Engineer: The target is an ACT domain-containing protein from bacteria, possibly one domain of a longer chain. ACT domains are small regulatory modules that often bind amino acids. The binder is a 65-residue minibinder with three strands and a helix.
Target: MSQFVLVASLQDVTGALERLLGLLRRRALPIESLSLYQADDNTLEVVLRFEDLDTPEDRVAAEVSSLYDVLSVRRPDQASCDAARELAVVKTHGDLEPALPEIVSDVLQRHSPDSMELSGTPHAIDRALAYLQEQGLITGVSRSGEMFPPGPHEIDT
Starting binder: MSDIRFEKVRVDGKDPDNKGIDILIAWIDGKLFIHLSVRDFKDFDDQDEVLDLFAEAFREARKKQ

In silico complex, binder last:
Amino acid sequence: MSQFVLVASLQDVTGALERLLGLLRRRALPIESLSLYQADDNTLEVVLRFEDLDTPEDRVAAEVSSLYDVLSVRRPDQASCDAARELAVVKTHGDLEPALPEIVSDVLQRHSPDSMELSGTPHAIDRALAYLQEQGLITGVSRSGEMFPPGPHEIDT
Amino acid sequence: MSDIRFEKVRVDGKDPDNKGIDILIAWIDGKLFIHLSVRDFKDFDDQDEVLDLFAEAFREARKKQ
Repeated sequence: MSQFVLVASLQDVTGALERLLGLLRRRALPIESLSLYQADDNTLEVVLRFEDLDTPEDRVAAEVSSLYDVLSVRRPDQASCDAARELAVVKTHGDLEPALPEIVSDVLQRHSPDSMELSGTPHAIDRALAYLQEQGLITGVSRSGEMFPPGPHEIDT
Repeated sequence: MSDIRFEKVRVDGKDPDNKGIDILIAWIDGKLFIHLSVRDFKDFDDQDEVLDLFAEAFREARKKQ
């Protein structure tokens, strides 16, 4: 029921990702999803979503933080969530409208007769998907999950 | 102005009845992003194999940057 999310910043060096995944193996930590994003400063941002953890959240965060390759571990706060972006790839029926409503067009990056590529905040994507679902246009969705910038209070660099 | 490219990496399951999983890969302004959800794990014997496939997908996707 409860959802627990960690964002780990890793050094982008050979083996770093594998060592993080090795911890998940050794501790048998059941994940709901896993996302990886390259950052500008030779780091990897890894978003770990856990489902129904028996292990205390603080212990999991401490274990991840103890890995040599891990530069930092954080839980998303509200400012990070507000700055987060998400991608979605949507399969659609081929019924095209000449003009898409603003709720969809605000997040639309590209589309073809049977697919759409959306980018935006999770909330904006949620609204676009809800509209498309209500219209019966969706046949499949793949979502990235939130990508969180490092230090949202440092976003003007 | 953002340049976003998508790819899905299909990974077959070991069982004949196991359809495998899809890993979402994107290049966002040249930077790599990869995503895998737990639903994709359901058709594998254990999580460890899927995590290895995720790491392999990352390494392969870097070659395409």
Where does the binder sit?

Analyst: On a target helix running from Leu17 to Arg25, the neighbouring strand from Glu32 to Asp40, and a second patch around Leu87 to Lys91, Arg110 to Glu117 and Gly140 to Met147. The site mixes greasy leucines with charges: Arg25 and Arg110 are basic, while Glu18, Glu32, Asp40 and Asp41 are acidic. The binder's third strand pairs with the target strand, and its helix lies against the target helix. All of this, poses and verdicts alike, comes from a structure prediction model's interface scoring; no experiment has confirmed any of it.

Engineer: Start with I4V plus F54H. For binding to the target, is this variant an upgrade or a downgrade?

Analyst: A downgrade, and a large one by prediction; the starting design stays the baseline. Ile4, in strand 1, touches target Gln109, and its backbone hydrogen-bonds to Arg110. Phe54, in the helix, fills a greasy pocket of target Leu17, Leu34 and Leu36. The model finds no trustworthy interface for the variant, so its new contacts can't be read. Polar histidine probably suits that pocket poorly, but the two mutations aren't separated.

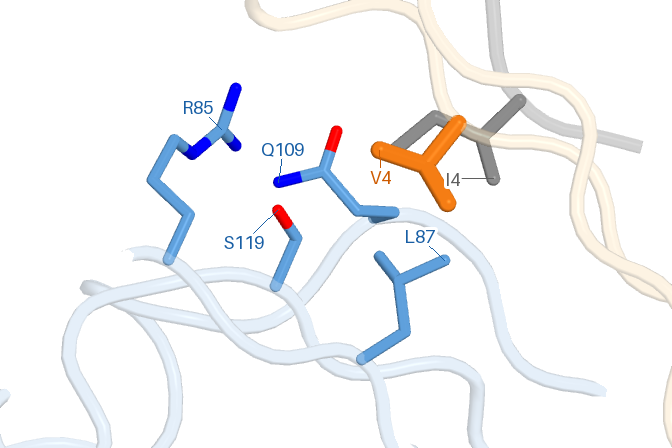
Close-up of I4V laid onto the earlier design's pose, with the old side chain gray, the new one orange and target residues Arg85, Leu87, Gln109 and Ser119 blue. Throughout, dashed lines are the polar contacts of just the one model drawn; some don't hold up in repeat predictions, and the text doesn't count them.

Engineer: Next, F6M, L32I, F33W and F54R together. How do they alter the way the binder recognises the target?

Analyst: Recognition is predicted to worsen greatly, and the baseline stands. Phe6 sits on target Leu87, Val89 and Glu117; Leu32 pairs with Gln38; Phe33 covers Ser35, Tyr37, Ser144 and Met147. Again no reliable interface emerges. Arginine brings charge to Phe54's leucine pocket, a likely problem, though any of the four could contribute.

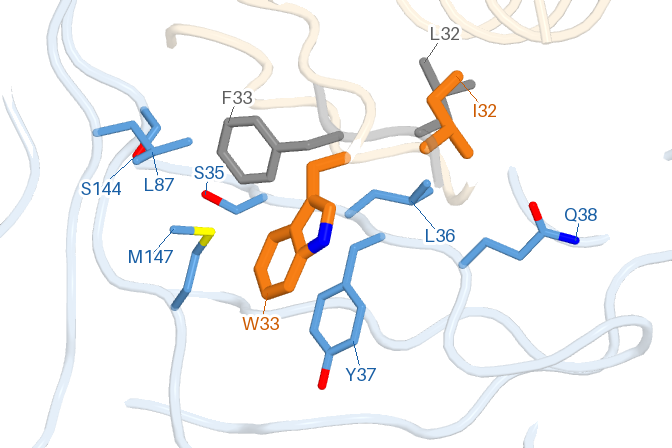
Close-up of F33W and L32I, with target residues Ser35, Leu36, Tyr37, Gln38, Leu87, Ser144 and Met147.

Engineer: Claim: the I4Q, L24I, D48E, Q65L variant and the baseline bind the target about equally. True or false?

Analyst: False; the variant is predicted to bind worse, so it is dropped. Gln4 only grazes target Arg110 and Glu117. Glu48 still touches Arg25 but loses Asp48's salt bridge, and Leu65 loses a hydrogen bond to Gln38. Ile24 moves from Ser144 to Ser142 and Arg143. The lost polar links may explain the drop, without showing which mutation matters most.

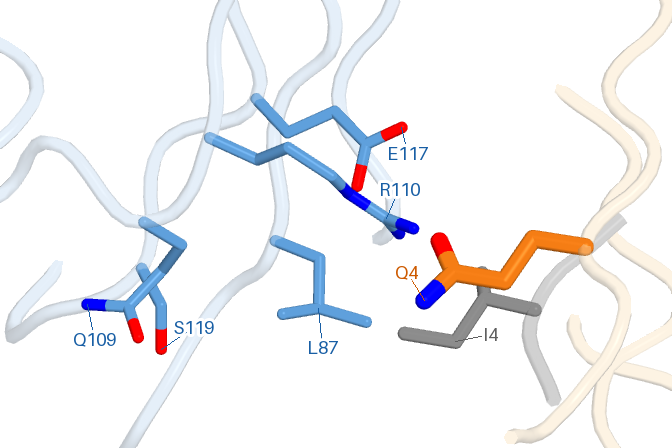
Close-up of I4Q, with target residues Leu87, Gln109, Arg110, Glu117 and Ser119.

Engineer: Could you give me your verdict on K31F with F54E: a help, a hindrance, or neither?

Analyst: A hindrance, and a severe one in the model; the baseline is unchanged. Lys31, in strand 3, lies along target Gln38 and Asp40 and forms a salt bridge with Asp40. Phenylalanine can't supply that charge, and glutamate puts a negative group where Phe54 met leucines. Either could hurt, but with no dependable pose the blame can't be divided.

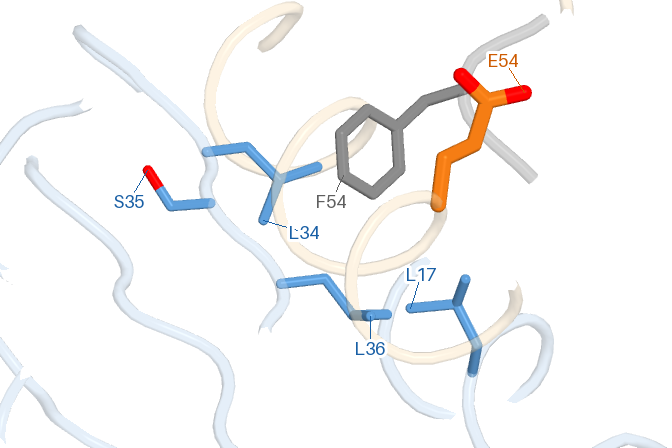
Close-up of F54E laid onto the earlier design's pose, with target residues Leu17, Leu34, Ser35 and Leu36.

Engineer: Does the D52E, R62I variant lose affinity for the target?

Analyst: Yes, affinity is predicted to be lost, so neither mutation is kept. Both positions are on the helix. Asp52 holds target Arg25 in a salt bridge, and the longer Glu52 finds no steady partner. Arg62 pairs with Asp12, whereas uncharged Ile62 merely brushes Gln38. Losing two charge pairs is a plausible cause.

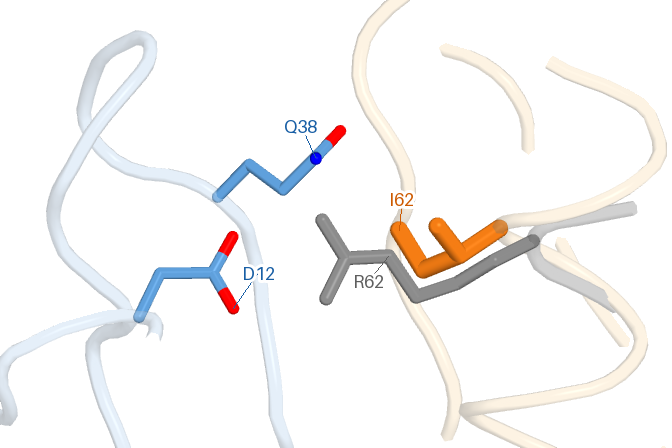
Close-up of R62I, with target residues Asp12 and Gln38.

Engineer: Now K31R and L32I. Is this variant an upgrade or a downgrade for binding?

Analyst: An upgrade by prediction, and it becomes the new baseline. Arg31 still lies along target Gln38 and Asp40, but its salt bridge is now with Asp41. Ile32 keeps Leu32's backbone pairing and its contact with Gln38. Another positive side chain suits this acidic edge, but the contacts barely change, so they don't really explain the gain.

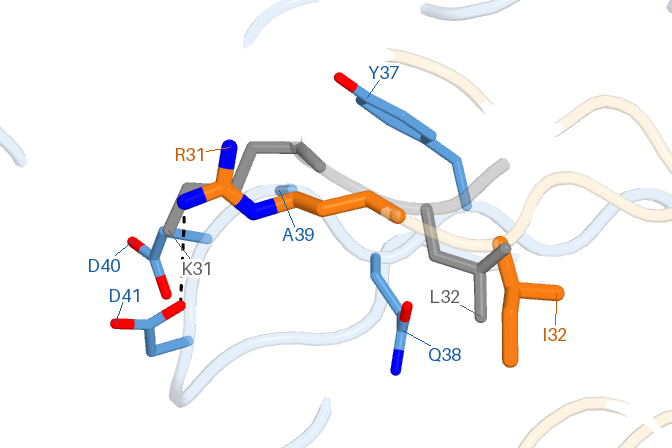
Close-up of K31R and L32I, with target residues Tyr37, Gln38, Ala39, Asp40 and Asp41.

Engineer: From that baseline, how do I28W, H35N and R62H alter the way the binder recognises the target?

Analyst: Recognition is predicted to worsen, and the baseline holds. The whole pose shifts. Trp28 loses Ile28's contact with target Tyr37. Asn35 swaps a hydrogen bond to Ser35 for one to the backbone of Leu36, and His62 keeps only a hydrogen bond to Asp12 in place of the salt bridge. Arg31 also loses Gln38 and Asp40. Tryptophan's bulk may drive the shift, but that is unproven.

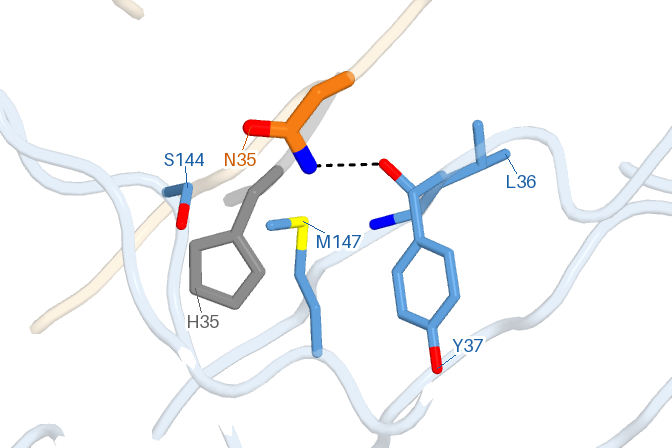
Close-up of H35N, the old binder laid onto the new pose, with target residues Leu36, Tyr37, Ser144 and Met147.

Engineer: Claim: the D3K, I4A, R31H, R62T variant and the baseline bind the target about equally. True or false?

Analyst: False; the variant is predicted to bind far worse, and it is set aside. Asp3 pairs with target Arg110, but Lys3 has the same charge as that arginine and finds no steady contact. Ala4 is too small to keep Ile4's hold on Leu87. His31 hydrogen-bonds to Gln38's backbone but loses the salt bridge with Asp41, and Thr62 loses the one with Asp12. Three missing charge pairs are a likely cause, in unknown shares.

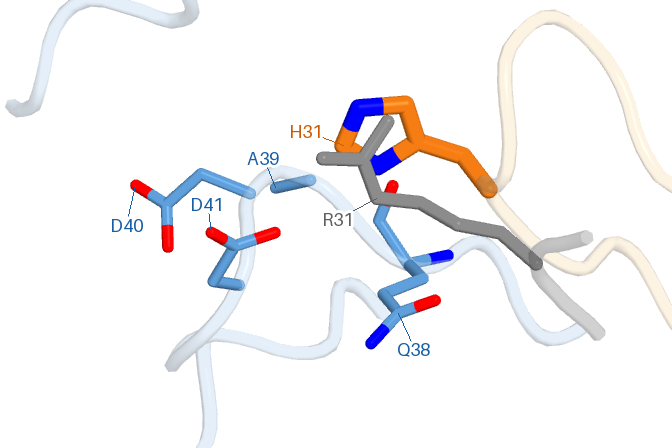
Close-up of R31H, with target residues Gln38, Ala39, Asp40 and Asp41.

Engineer: Your verdict on V9I, F33Y, I34M and S37D: a help, a hindrance, or neither?

Analyst: A help, according to the model, and all four mutations enter the baseline. Tyr33 stays against target Tyr37, Ser144 and Met147, gives up Ser35, and adds hydrogen bonds to the backbones of Ser144 and Gly145. Met34 keeps its backbone pairing with Leu36, Asp37 still skims Glu32 and Ser33, and position 9 has no steady contact before or after. Tyrosine's added polar group is the clearest candidate, though the group was never split.

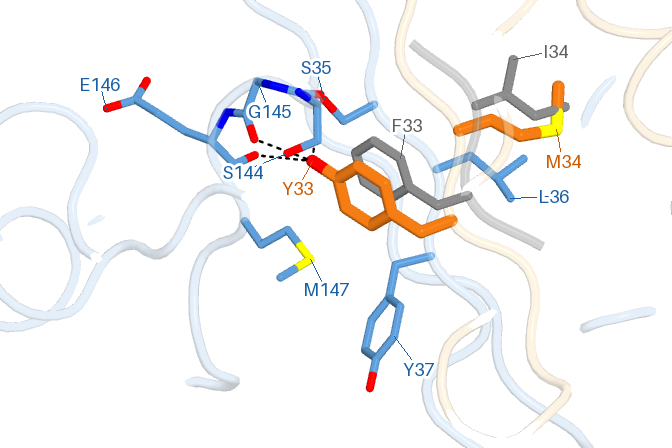
Close-up of F33Y and I34M, with target residues Ser35, Leu36, Tyr37, Ser144, Gly145, Glu146 and Met147.

Engineer: Does the D3N, D12E, A26L variant lose affinity for the target?

Analyst: No, affinity is predicted to be roughly preserved; the baseline stays. Leu26, in strand 2, covers target Leu87 more fully than Ala26, as its larger greasy side chain would allow. Asn3 loses a light touch on Arg110, and position 12 contacts nothing steadily. Ile32 loses contact with Gln38, which may offset the gain.

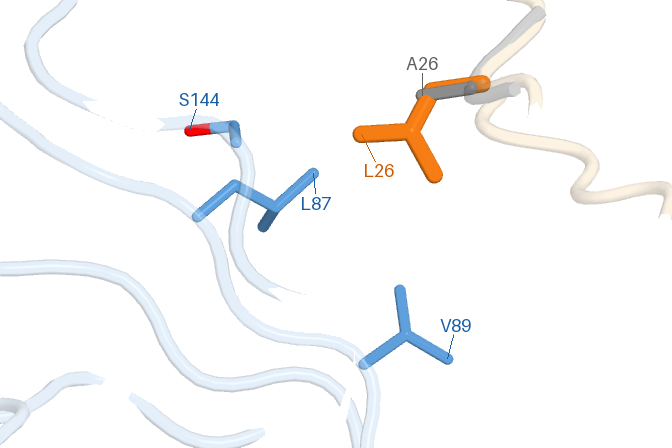
Close-up of A26L, with target residues Leu87, Val89 and Ser144.

Engineer: Is the L24P, R31K variant an upgrade or a downgrade for binding?

Analyst: Neither; the model calls it a sideways move, and the baseline is kept. Pro24 loses Leu24's contact with target Ser142. Lys31 stays along Gln38 and Asp40 but gives up the salt bridge with Asp41 and a hydrogen bond to Ala39's backbone. The contacts suggest a loss that the prediction doesn't show.

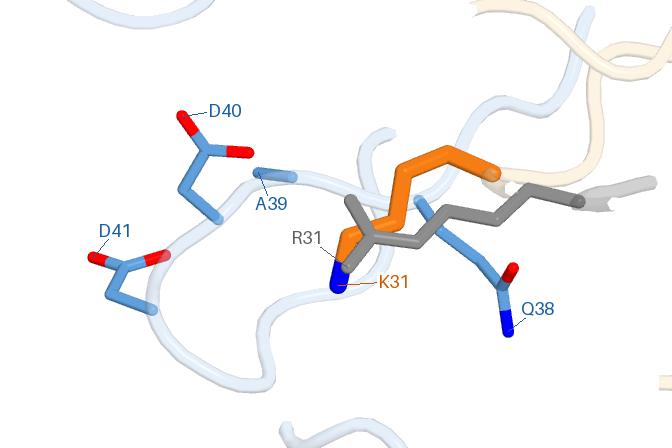
Close-up of R31K, with target residues Gln38, Ala39, Asp40 and Asp41.

Engineer: How do A26L and R39E alter the way the binder recognises the target?

Analyst: Recognition is predicted to worsen sharply, so the baseline remains. Arg39, in a loop, forms a salt bridge with target Glu32. Glu39 has the same charge as Glu32, finds no steady contact, and the pose shifts. Leu26 loses touch with Leu87 too. Since A26L was roughly neutral in its earlier group, suspicion falls on the charge reversal.

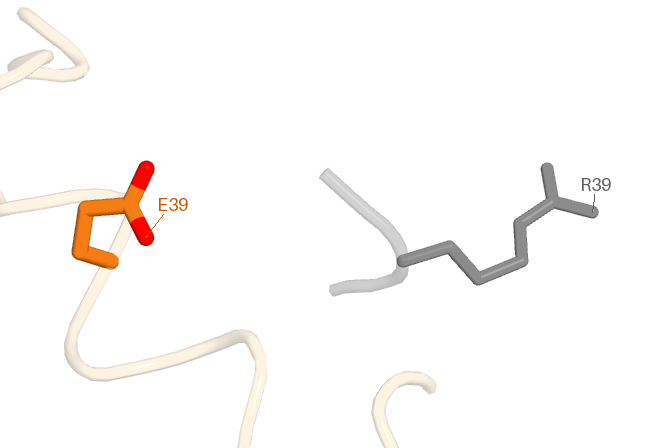
Close-up of R39E, the old binder laid onto the new pose, with no target residue close enough to be drawn.

Engineer: Claim: the F6I, R62K variant and the baseline bind the target about equally. True or false?

Analyst: True, about equally by prediction, so nothing is carried forward. Ile6 keeps target Val89 but loses Leu87 and Glu117, as a smaller side chain might. Lys62 preserves the salt bridge with Asp12, which fits the idea that positive charge is what counts there.

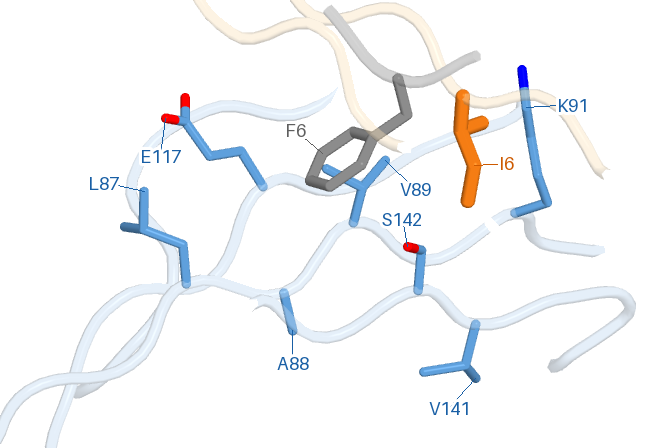
Close-up of F6I, with target residues Leu87, Ala88, Val89, Lys91, Glu117, Val141 and Ser142.

Engineer: Your verdict on L24I, R31K, Y33R and L53K: a help, a hindrance, or neither?

Analyst: Neither, really, in the model's view; the baseline stays put. Arg33 keeps target Tyr37 but loses Ser144, Gly145 and Met147. Lys31 touches its acidic neighbours only lightly, Ile24 drops Ser142, and position 53 has no steady contact either way. Leu51 gains Leu24 but gives up Ile31. Those losses make the tie hard to explain.

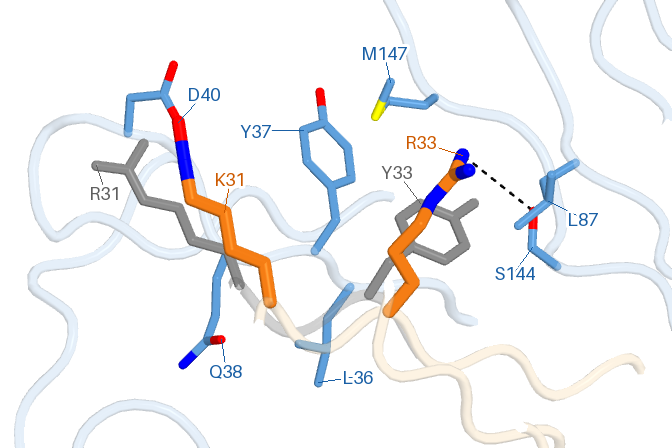
Close-up of Y33R and R31K, with target residues Leu36, Tyr37, Gln38, Asp40, Leu87, Ser144 and Met147.

Engineer: Does the D48N, F54S variant lose affinity for the target?

Analyst: Yes, a great deal of affinity is predicted to be lost, and the baseline stands. Asn48 lacks the charge Asp48 uses to pair with target Arg25, and small, polar Ser54 can't fill Phe54's leucine pocket. Both are reasonable suspects, but no reliable pose is available to weigh them.

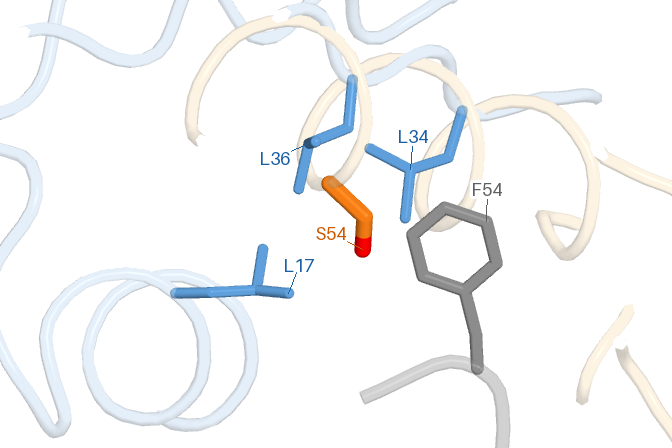
Close-up of F54S laid onto the earlier design's pose, with target residues Leu17, Leu34 and Leu36.

Engineer: Is the M1H, F6Y, L24P variant an upgrade or a downgrade for binding?

Analyst: An upgrade by prediction, and it replaces the baseline. Tyr6 leaves target Leu87, Val89 and Glu117 for Lys91, Gly140, Val141 and Ser142. Pro24's backbone now hydrogen-bonds to Ser142, and Ile4 gains Val89, Arg110 and a backbone hydrogen bond to Ser112. His1 touches nothing steadily. Tyrosine, both aromatic and polar, plausibly suits its mixed new surroundings, but credit belongs to the group.

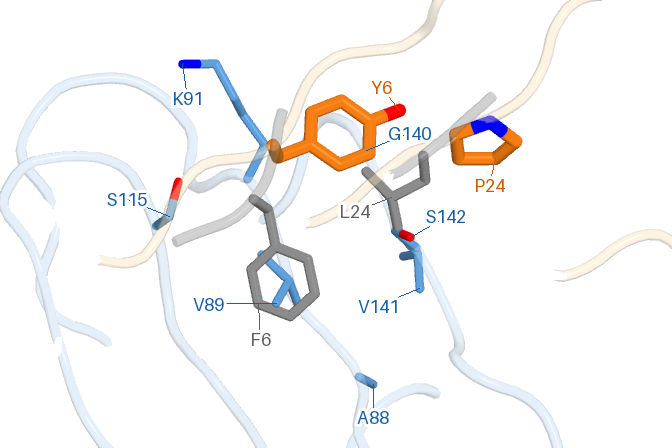
Close-up of F6Y and L24P, with target residues Ala88, Val89, Lys91, Ser115, Gly140, Val141 and Ser142.

Engineer: How do Y6F, R31K, I32L and M34I alter the way the binder recognises the target?

Analyst: Recognition is predicted to worsen, so the baseline is retained. Phe6 keeps Tyr6's neighbours and adds target Val89, yet the backbone hydrogen bonds from Ile4 to Ser112 and Pro24 to Ser142 vanish. Lys31 makes a salt bridge with Asp40, and positions 32 and 34 keep their pairing. The two lost hydrogen bonds may matter; which mutation costs them is unclear.

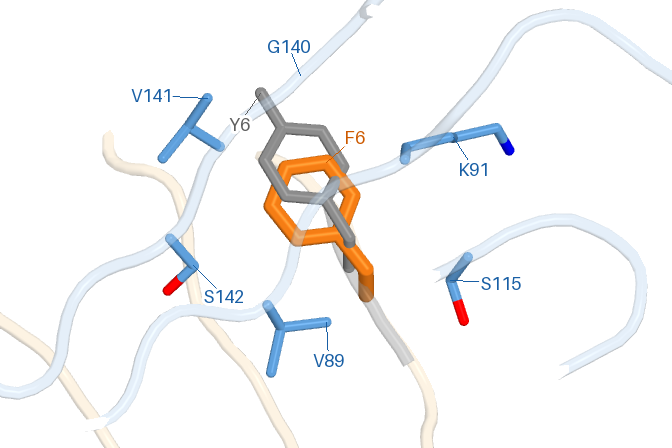
Close-up of Y6F, with target residues Val89, Lys91, Ser115, Gly140, Val141 and Ser142.

Engineer: Claim: the S2I, Y6V variant and the baseline bind the target about equally. True or false?

Analyst: False; the variant is predicted to bind worse, and it is rejected. Ile2 can't replace Ser2's hydrogen bond to target Arg110. Val6, smaller and not aromatic, reaches only Val89. The same backbone hydrogen bonds to Ser112 and Ser142 disappear. Lost polar contact and lost size both look relevant.

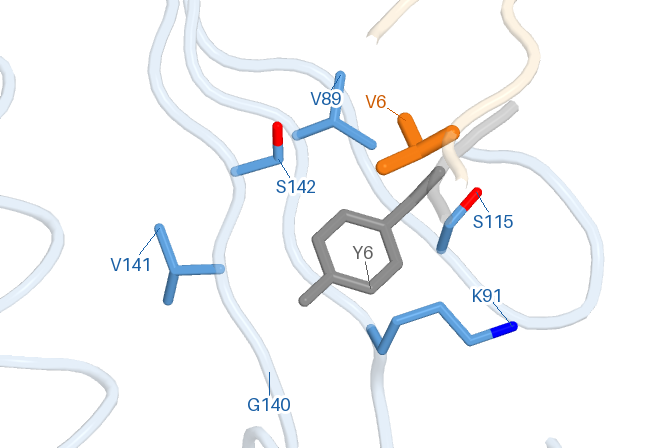
Close-up of Y6V, with target residues Val89, Lys91, Ser115, Gly140, Val141 and Ser142.

Engineer: Your verdict on H35N, L36W and L51A: a help, a hindrance, or neither?

Analyst: A hindrance, and a large one in the prediction; the baseline is untouched. Trp36 does gain target Ile31 and Leu34. But Ala51 is too small to keep Leu51's contact with Ile31, and Asn35 loses a hydrogen bond to Leu34's backbone. Asp37 also ends up near the like-charged Glu32. The added tryptophan contacts evidently don't compensate.

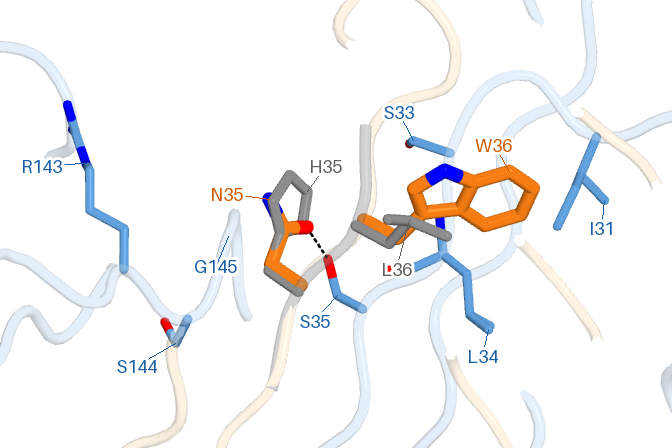
Close-up of H35N and L36W, with target residues Ile31, Ser33, Leu34, Ser35, Arg143, Ser144 and Gly145.

Engineer: So which design finishes on top?

Analyst: The M1H, F6Y, L24P variant, which also carries K31R, L32I, V9I, F33Y, I34M and S37D. It is predicted to bind far better than the starting design.
Final binder: HSDIRYEKIRVDGKDPDNKGIDIPIAWIDGRIYMHLDVRDFKDFDDQDEVLDLFAEAFREARKKQ

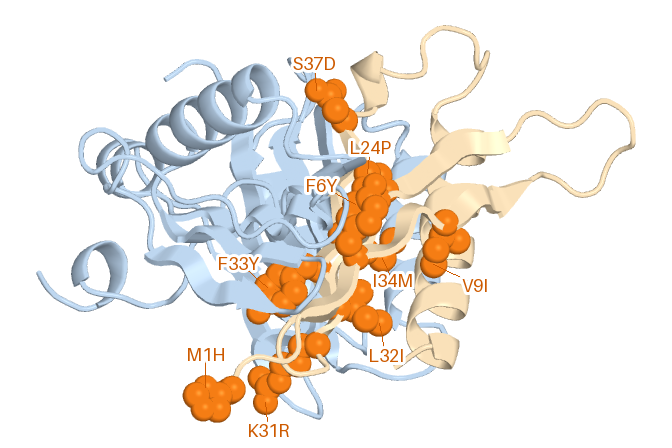
The whole final complex, with the target pale blue, the binder pale orange and the side chains that differ from the start shown as orange spheres.

Engineer: What does this target want from a binder?

Analyst: The predictions favor a large greasy side chain at position 54, against target Leu17, Leu34 and Leu36. Histidine, arginine, glutamate and serine there all belong to variants that fail badly, though always with companions. Leu51 and Phe58 extend that greasy contact.

Around it, they favor matched charges: Asp48 and Asp52 for Arg25, Arg39 for Glu32, and Arg59 for Glu18. Position 62 wants a positive side chain for Asp12; lysine holds the level, while isoleucine, threonine and histidine appear only in losing groups. Position 31 also suits arginine or lysine beside Asp40 and Asp41, with no clear winner between them.

On strand 1, Ile4 is worth keeping, since valine, glutamine and alanine all sit in losing groups. Tyr6 looks best beside Lys91 and Ser142, with Pro24 nearby, although those two arrived together. Tyr33 came in with a gain, yet arginine there was tolerated in one group.

What to avoid: polar or charged groups in the leucine pocket, reversed charge opposite Glu32, and trimming Leu51. These remain leads to test one at a time, because most of the mutations were only judged in company.